Designing a minibinder against a PadR-family transcription regulator

The starting design was an 80-residue minibinder that sat against the helices and a neighbouring strand of its target, a transcription regulator with a PadR N-terminal domain.

Target sequence: MSGLTEKLRRVYVPMTETGFYILFCLQKERHGYSITQKVKDLTEGQLSISPGTMYGTLAKMEKDGLIAFVREEEKRKLYSITELGRQILELEIQRIERLYRNSKEEV

Starting binder sequence: SKKEELIAAIEEKARETTPGPDPKINLEDLKAIAAEHGFDSDAVLLKHMEMGYDTLYQDENKPGVAAVRFEDLKEAIEAL

Predicted structure:
Amino acid sequence: MSGLTEKLRRVYVPMTETGFYILFCLQKERHGYSITQKVKDLTEGQLSISPGTMYGTLAKMEKDGLIAFVREEEKRKLYSITELGRQILELEIQRIERLYRNSKEEV
Amino acid sequence: SKKEELIAAIEEKARETTPGPDPKINLEDLKAIAAEHGFDSDAVLLKHMEMGYDTLYQDENKPGVAAVRFEDLKEAIEAL
Repeated sequence: MSGLTEKLRRVYVPMTETGFYILFCLQKERHGYSITQKVKDLTEGQLSISPGTMYGTLAKMEKDGLIAFVREEEKRKLYSITELGRQILELEIQRIERLYRNSKEEV
Repeated sequence: SKKEELIAAIEEKARETTPGPDPKINLEDLKAIAAEHGFDSDAVLLKHMEMGYDTLYQDENKPGVAAVRFEDLKEAIEAL
């Protein structure tokens, strides 16, 4: 299994808001349409991921090993986060937590 | 029809770039061809996703770039 490299860390930490939600949603097995619906629900309609962005992000994350194909179900590919993807997601969550905490500091 | 012209252009490109019985087109080429024919490639891809043809491939010449099967895309375009 590919390990976390410094190159991958720099590519994905920080990640875009779109990339975050896609990777976050793939902690459960999902296809692209399901991710689009979940993100819309999570953000109360504030974020709508275009189909091209969804497909492009899935292909790149799969190539980079953050997600993997699980199975095909009713002509839809189901993906799931990998261990590498979880490590990267955790690093991004830690970064966001630090930013949130610091936003409450006096300047 | 404009749909038939779009489908023919996509097929030509897919067969050029993916030799064999199951031609595929990457999303970069789809976007360009759709625009040339007056279509929004995101509308085509949304229909593709809604119809359950959510099967993605890697472009054989550009790993990390998504590609889709021509036959699935044809069905999506016909359903627009």

The binder's third helix lay across target Tyr33, Pro51 and Tyr55. The loop after it, from binder Tyr53 to Leu56, ran beside target Lys75, Arg76 and Lys77 and made backbone hydrogen bonds there. Binder Leu27, Ala66 and Val68 also gathered around target Tyr55. All structures and effects described here came from computer prediction, and none was confirmed by experiment. Each design was made from, and compared with, the best one so far, called the parent.

The first design carried V65W. Binder Val65 sat in a loop and only grazed target Ala59. Computed binding went down sharply, and the binder could no longer be placed reliably on the target. So slight a contact does not explain the loss, though the bulky indole may have disturbed the loop.

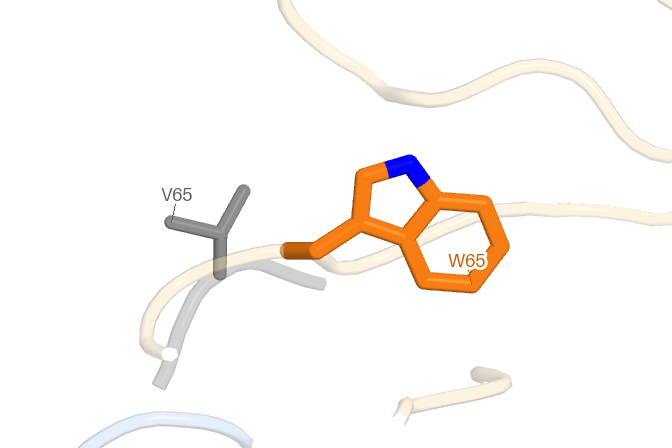
V65W, with the old side chain in gray and the new one in orange; target residues, blue in these close-ups, are too distant to appear here. These views use one predicted model apiece and draw its polar contacts as dashes; the text follows the consensus of the predictions, so the two can differ.

The change L46I concerned the third helix, where binder Leu46 rested against target Pro51. It was predicted to be damaging, and the binding arrangement became uncertain. Isoleucine is as hydrophobic as leucine but branches next to the backbone, which may have suited both the helix and the fit against proline less well.

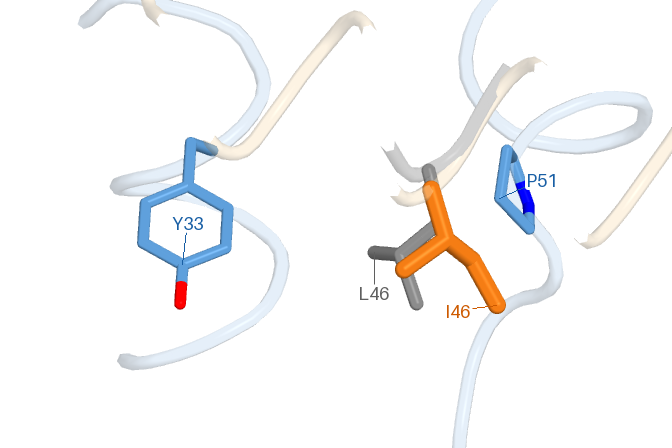
L46I beside target Tyr33 and Pro51.

In the same helix, M49E replaced a methionine that reached target Gly32, Tyr33, Pro51 and Tyr55. Computed binding went down, with no dependable model of the complex. The likely reason was that a carboxylate pays heavily to shed its water among aromatic and proline rings, where flexible, nonpolar methionine fits easily.

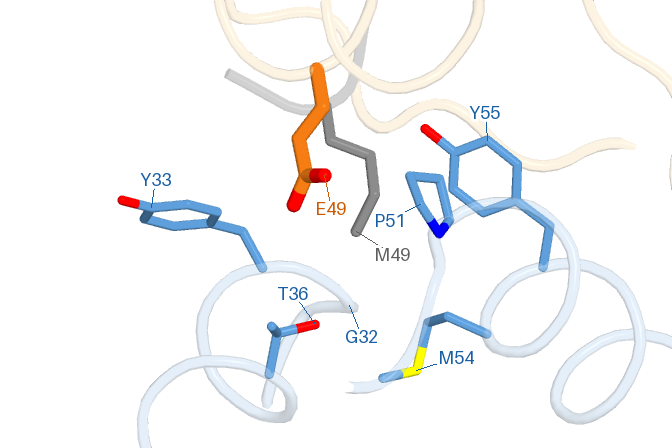
M49E among target Gly32, Tyr33, Thr36, Pro51, Met54 and Tyr55.

Next door, E50D shortened binder Glu50, which lay against target Tyr33. This was predicted to be damaging, and the binder's position was left in doubt. The charge was unchanged, so the cause may have been shorter reach toward the ring, or aspartate's weaker preference for helices.

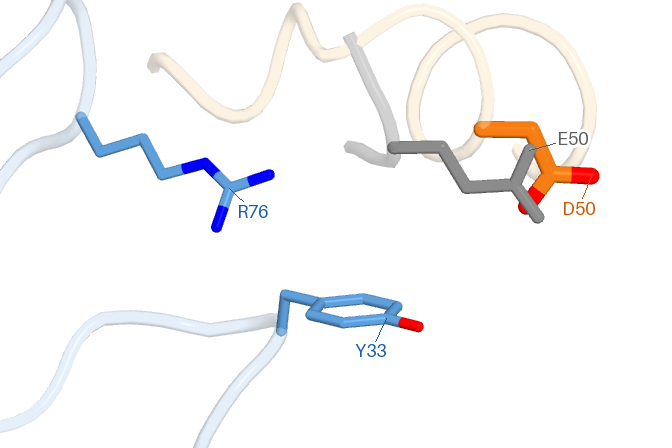
E50D near target Tyr33 and Arg76.

One design combined L45F and G64Y. Binder Leu45, in the third helix, touched target Pro51 and Tyr55, while the loop residue Gly64 brushed target Gly56, Ala59, Lys60 and Lys63. Computed binding went down a long way, and no trustworthy complex emerged. Either ring could have crowded the interface, and losing glycine could have strained the loop, but the effects could not be separated.

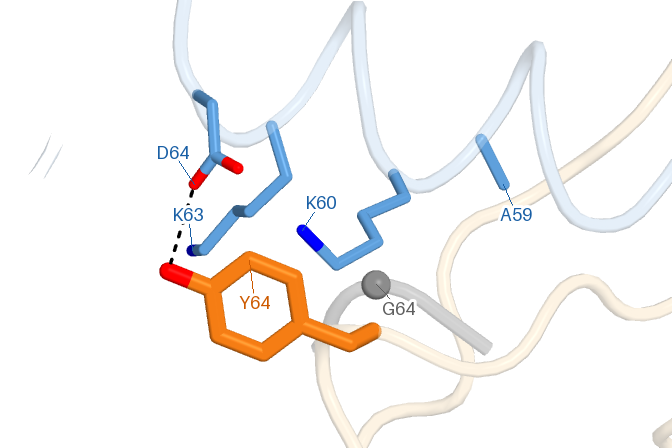
G64Y, one of the paired changes, near target Ala59, Lys60, Lys63 and Asp64.

Another pair was L56E with A66K. Binder Leu56 contacted target Tyr55 and Leu58 and made a backbone hydrogen bond to Lys77, and binder Ala66 also touched target Tyr55. Together the changes were predicted to be severely damaging, leaving the placement unresolved. Both put charge where nonpolar groups had met the target, a plausible cost, although neither could be blamed individually.

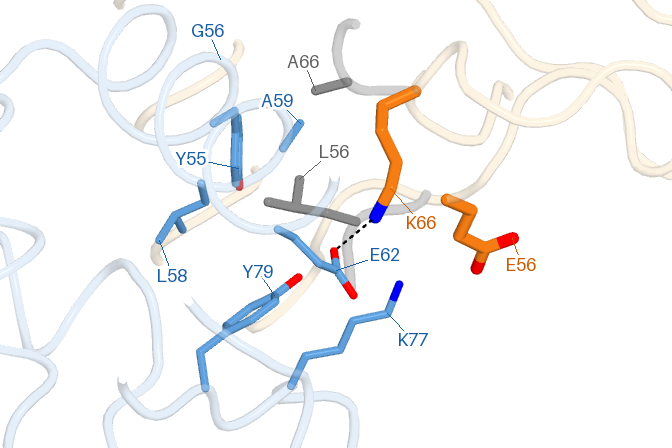
L56E and A66K with target Tyr55, Gly56, Leu58, Ala59, Glu62, Lys77 and Tyr79.

E50L returned to the binder glutamate that lay against target Tyr33. It was predicted to be tolerated, with no clear gain, and the parent stayed. Leucine kept the Tyr33 contact, while binder Met49 lost touch with target Gly32 and binder Thr55 no longer leaned on target Lys77. Taken with the aspartate result, this suggested that nonpolar surface or helix preference mattered more here than charge.

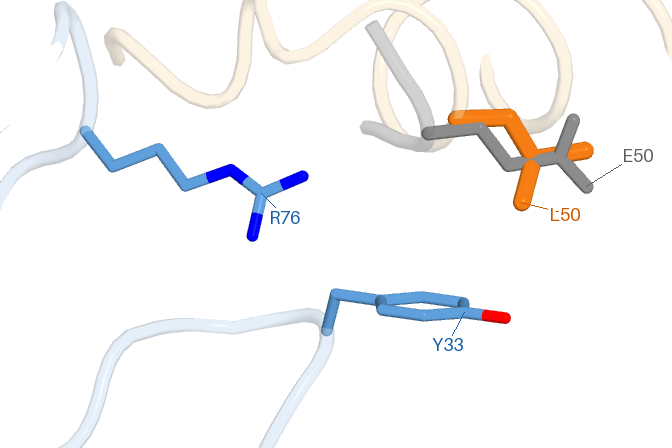
E50L near target Tyr33 and Arg76.

L56Y altered the binder loop leucine that touched target Tyr55 and Leu58 and bonded through its backbone to Lys77. Computed binding went up greatly, and this design became the parent. Tyrosine kept those interactions, extended to target Ala59 and Tyr79, and formed hydrogen bonds to Glu62 and the backbone of Leu58. Nearby, binder Asp54 gained contact with target His31 and Gly32 and a backbone hydrogen bond to Lys77. The ring probably filled the space between the target's helix and strand, with its hydroxyl finding polar partners at the far end.

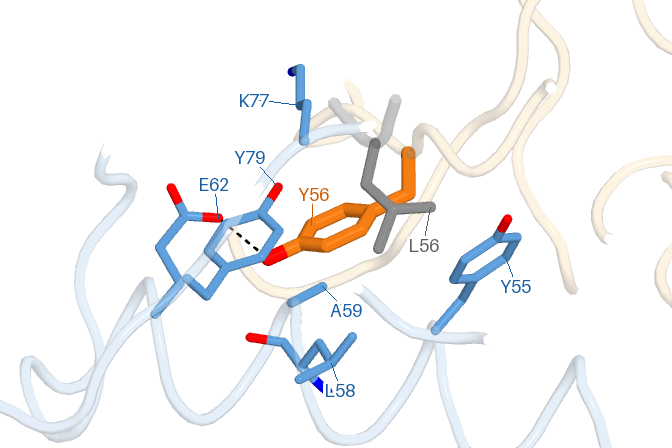
L56Y among target Tyr55, Leu58, Ala59, Glu62, Lys77 and Tyr79.

T55S removed a methyl group from binder Thr55, a loop residue that in this parent leaned on target Lys77. Computed binding stayed level, and the change was not adopted. Serine preserved that contact and added a hydrogen bond to the backbone of target Lys75, so the methyl appeared dispensable.

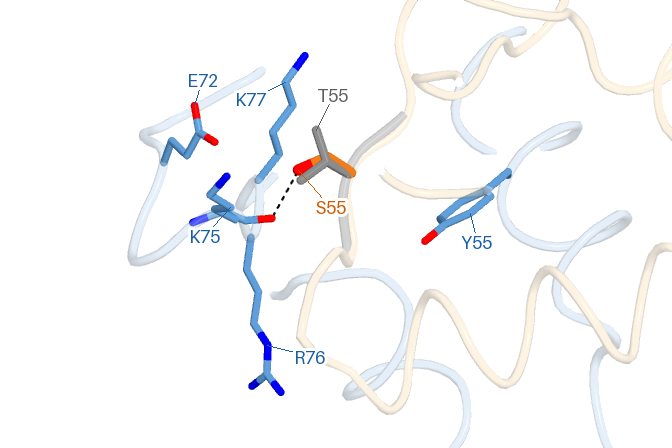
T55S with target Tyr55, Glu72, Lys75, Arg76 and Lys77.

The following design paired T55S with Y53M. In the parent's loop, Thr55 touched target Lys77 and Tyr53 rested on target Lys75. The pair was predicted to be advantageous, and both changes were carried forward. Met53 only skimmed target Tyr55 and Lys75. Ser55 kept the Lys77 contact, bonded to the backbone of Lys75, and made a hydrogen bond from its own backbone to target Tyr55. Since serine alone had been neutral, the gain seemed to need the change at 53, by itself or in combination. Removing the ring may have let the loop settle closer.

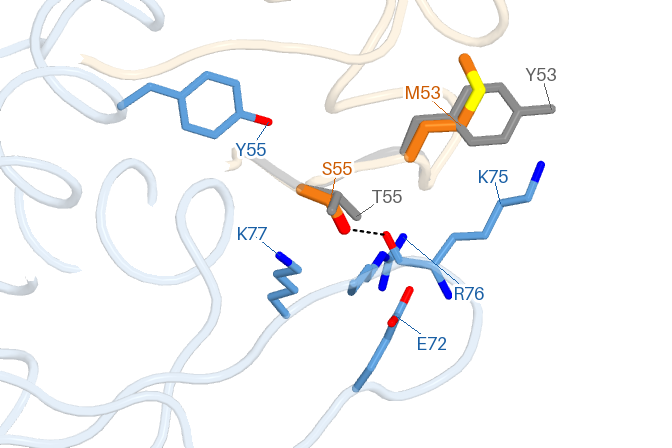
T55S and Y53M with target Tyr55, Glu72, Lys75, Arg76 and Lys77.

Y56T put a small residue in place of binder Tyr56, which spanned target Tyr55, Leu58, Ala59, Glu62 and Tyr79. Computed binding went down. Threonine retained only the Tyr55 contact and the backbone bond to Lys77. Binder Asp54 also lost its hydrogen bonds to target Gly32 and Tyr55, and new contacts, including a bond from binder Ser55 to target Glu72, did not compensate. A hydroxyl was apparently of little use without a ring to fill the space and carry it to its partners.

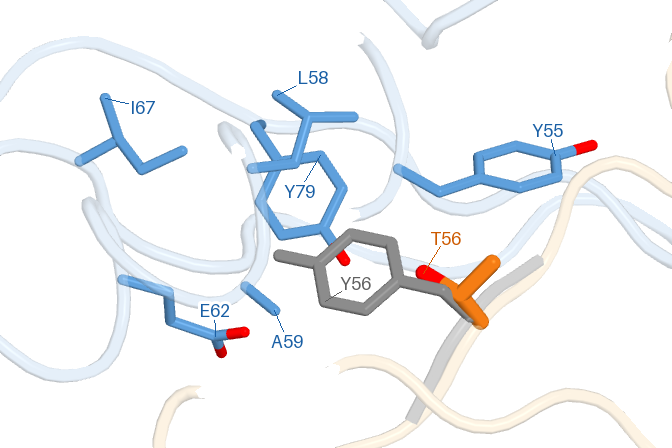
Y56T with target Tyr55, Leu58, Ala59, Glu62, Ile67 and Tyr79.

K31S lay in the binder's second helix, where Lys31 had no persistent contact with the target. It was predicted to be tolerated but offered no advantage, so it was dropped. Serine made no lasting contact either, as expected for a position outside the interface.

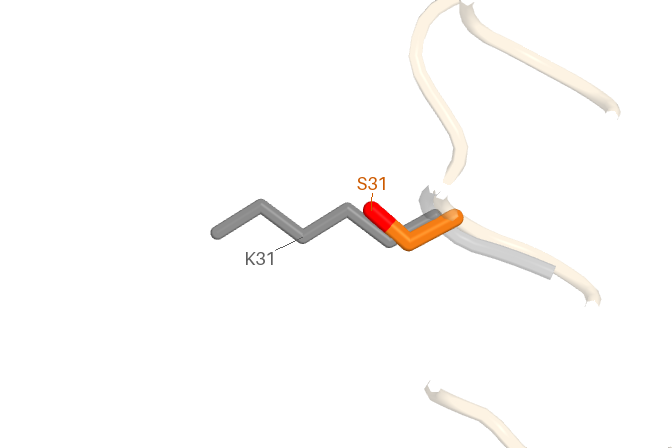
K31S, with no target residue near enough to be drawn.

M53I exchanged the loop methionine, which lightly touched target Tyr55 and Lys75, for a branched side chain. Computed binding held steady, and methionine was kept. Isoleucine rested on Lys75, while binder His48 lost its hydrogen bond to target Tyr55, and binder Met49 and Glu50 lost contact with target Met54 and Tyr33, respectively. The firmer local contact may have offset these losses.

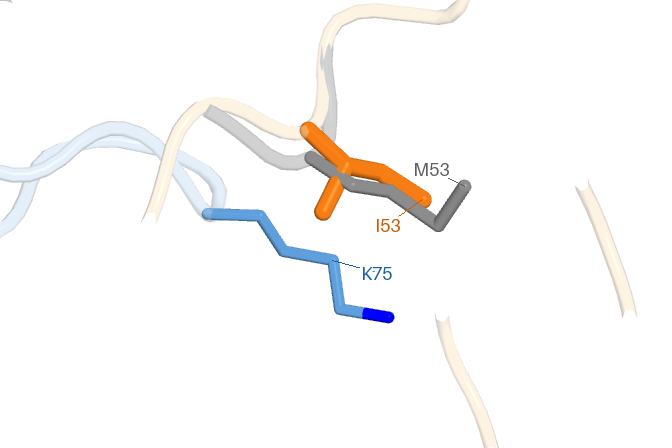
M53I beside target Lys75.

E28F placed an aromatic ring on the second helix, at a binder glutamate that did not regularly meet the target. Computed binding was essentially unchanged, and the parent stood. Phenylalanine found no consistent partner, and added hydrophobic surface is unlikely to help when it has nothing to cover.

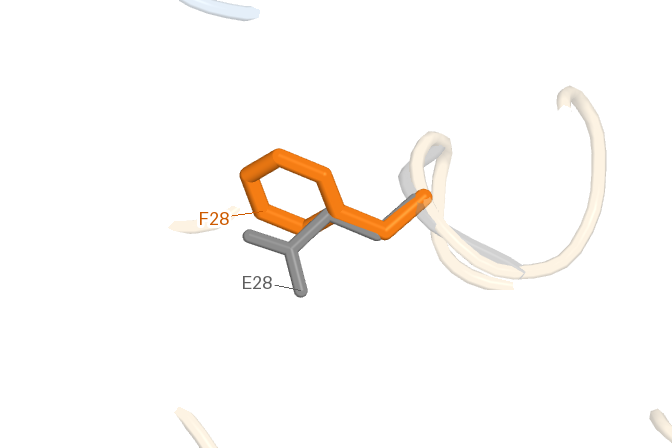
E28F, with no target residue near enough to be drawn.

D42I changed a residue of the third helix that touched target Pro51 and hydrogen-bonded to the backbone of Gly52. It was predicted to be highly damaging, and no convincing placement was found. Target Pro51 and Gly52 begin a helix, where free backbone NH groups and the helix dipole favor a carboxylate. Binder Asp42 probably capped that helix end, which isoleucine cannot do.

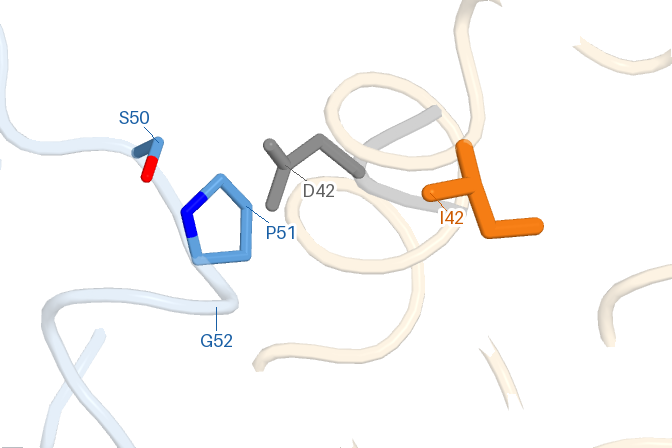
D42I, laid onto the parent's pose, with target Ser50, Pro51 and Gly52.

H48K replaced a histidine in the third helix that both lay against target Tyr55 and hydrogen-bonded to it. Computed binding went up, making this the new parent. Lysine made the same kinds of contact, so these alone did not explain the gain. Its flexible chain may have allowed better geometry, or its positive charge may have interacted well with the aromatic ring.

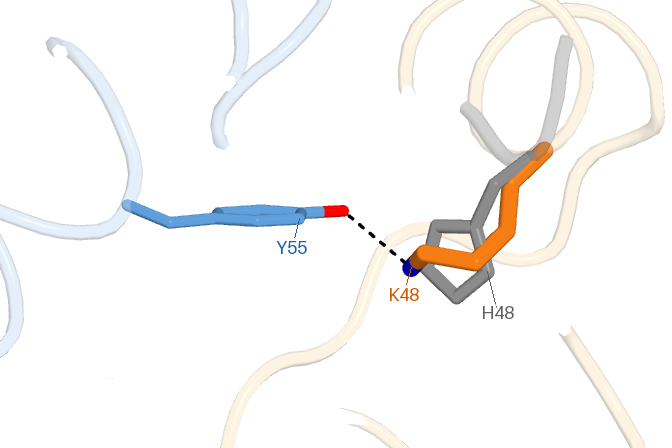
H48K beside target Tyr55.

M53V shortened the binder methionine, which in this parent rested on target Lys75. The change was predicted to be tolerated, without improvement, and was not kept. Valine still reached Lys75; binder Gly64 gained a backbone hydrogen bond with target Lys60, and binder Glu50 lost its contact with target Tyr33. As with isoleucine, the exact shape of the aliphatic side chain seemed to matter little.

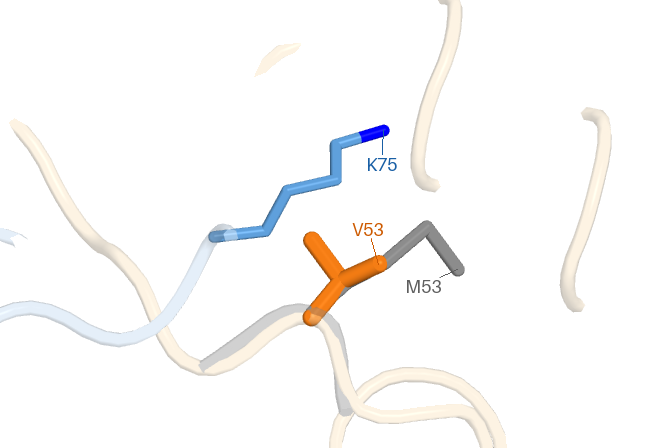
M53V beside target Lys75.

The best design overall carried H48K, Y53M, T55S and L56Y. Its computed binding was far above that of the start, and its interface was modelled with confidence.

Final binder sequence: SKKEELIAAIEEKARETTPGPDPKINLEDLKAIAAEHGFDSDAVLLKKMEMGMDSYYQDENKPGVAAVRFEDLKEAIEAL

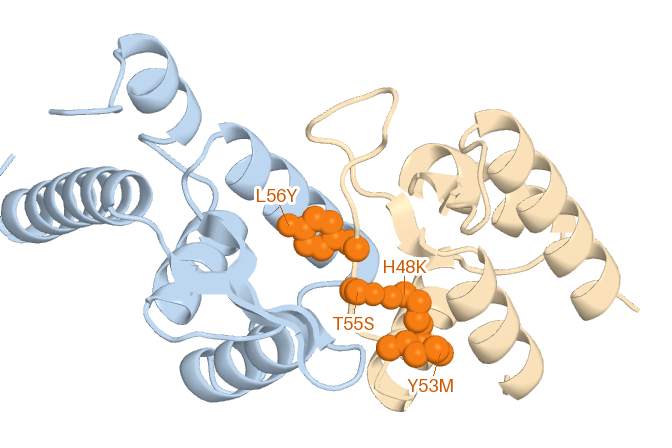
The final complex, with the target in pale blue, the binder in pale orange and the side chains that differ from the start as orange spheres.

The predictions favored a binder that surrounded target Tyr55 and Pro51 with well-fitted side chains while laying a loop along target Lys75 to Lys77. The largest gain came from tyrosine at binder position 56, with its ring against target Leu58, Ala59 and Tyr79 and its hydroxyl within reach of Glu62. In the third helix they favored aspartate at 42 for the target's helix end, leucine at 46, methionine at 49, lysine over histidine at 48, and either glutamate or leucine at 50. In the loop, a modest aliphatic residue at 53 went well with serine at 55. Binder Asp54 made extensive hydrogen bonds to the target but was never varied.

The predictions argued against removing the carboxylate at binder position 42, using isoleucine at 46, putting an acid at 49, shortening 50 to aspartate, shrinking 56 to threonine, or placing tryptophan at 65. Added rings at 45 and 64, and charges at 56 and 66, were disfavored as pairs. Changes at 28 and 31, away from the target, brought no predicted benefit.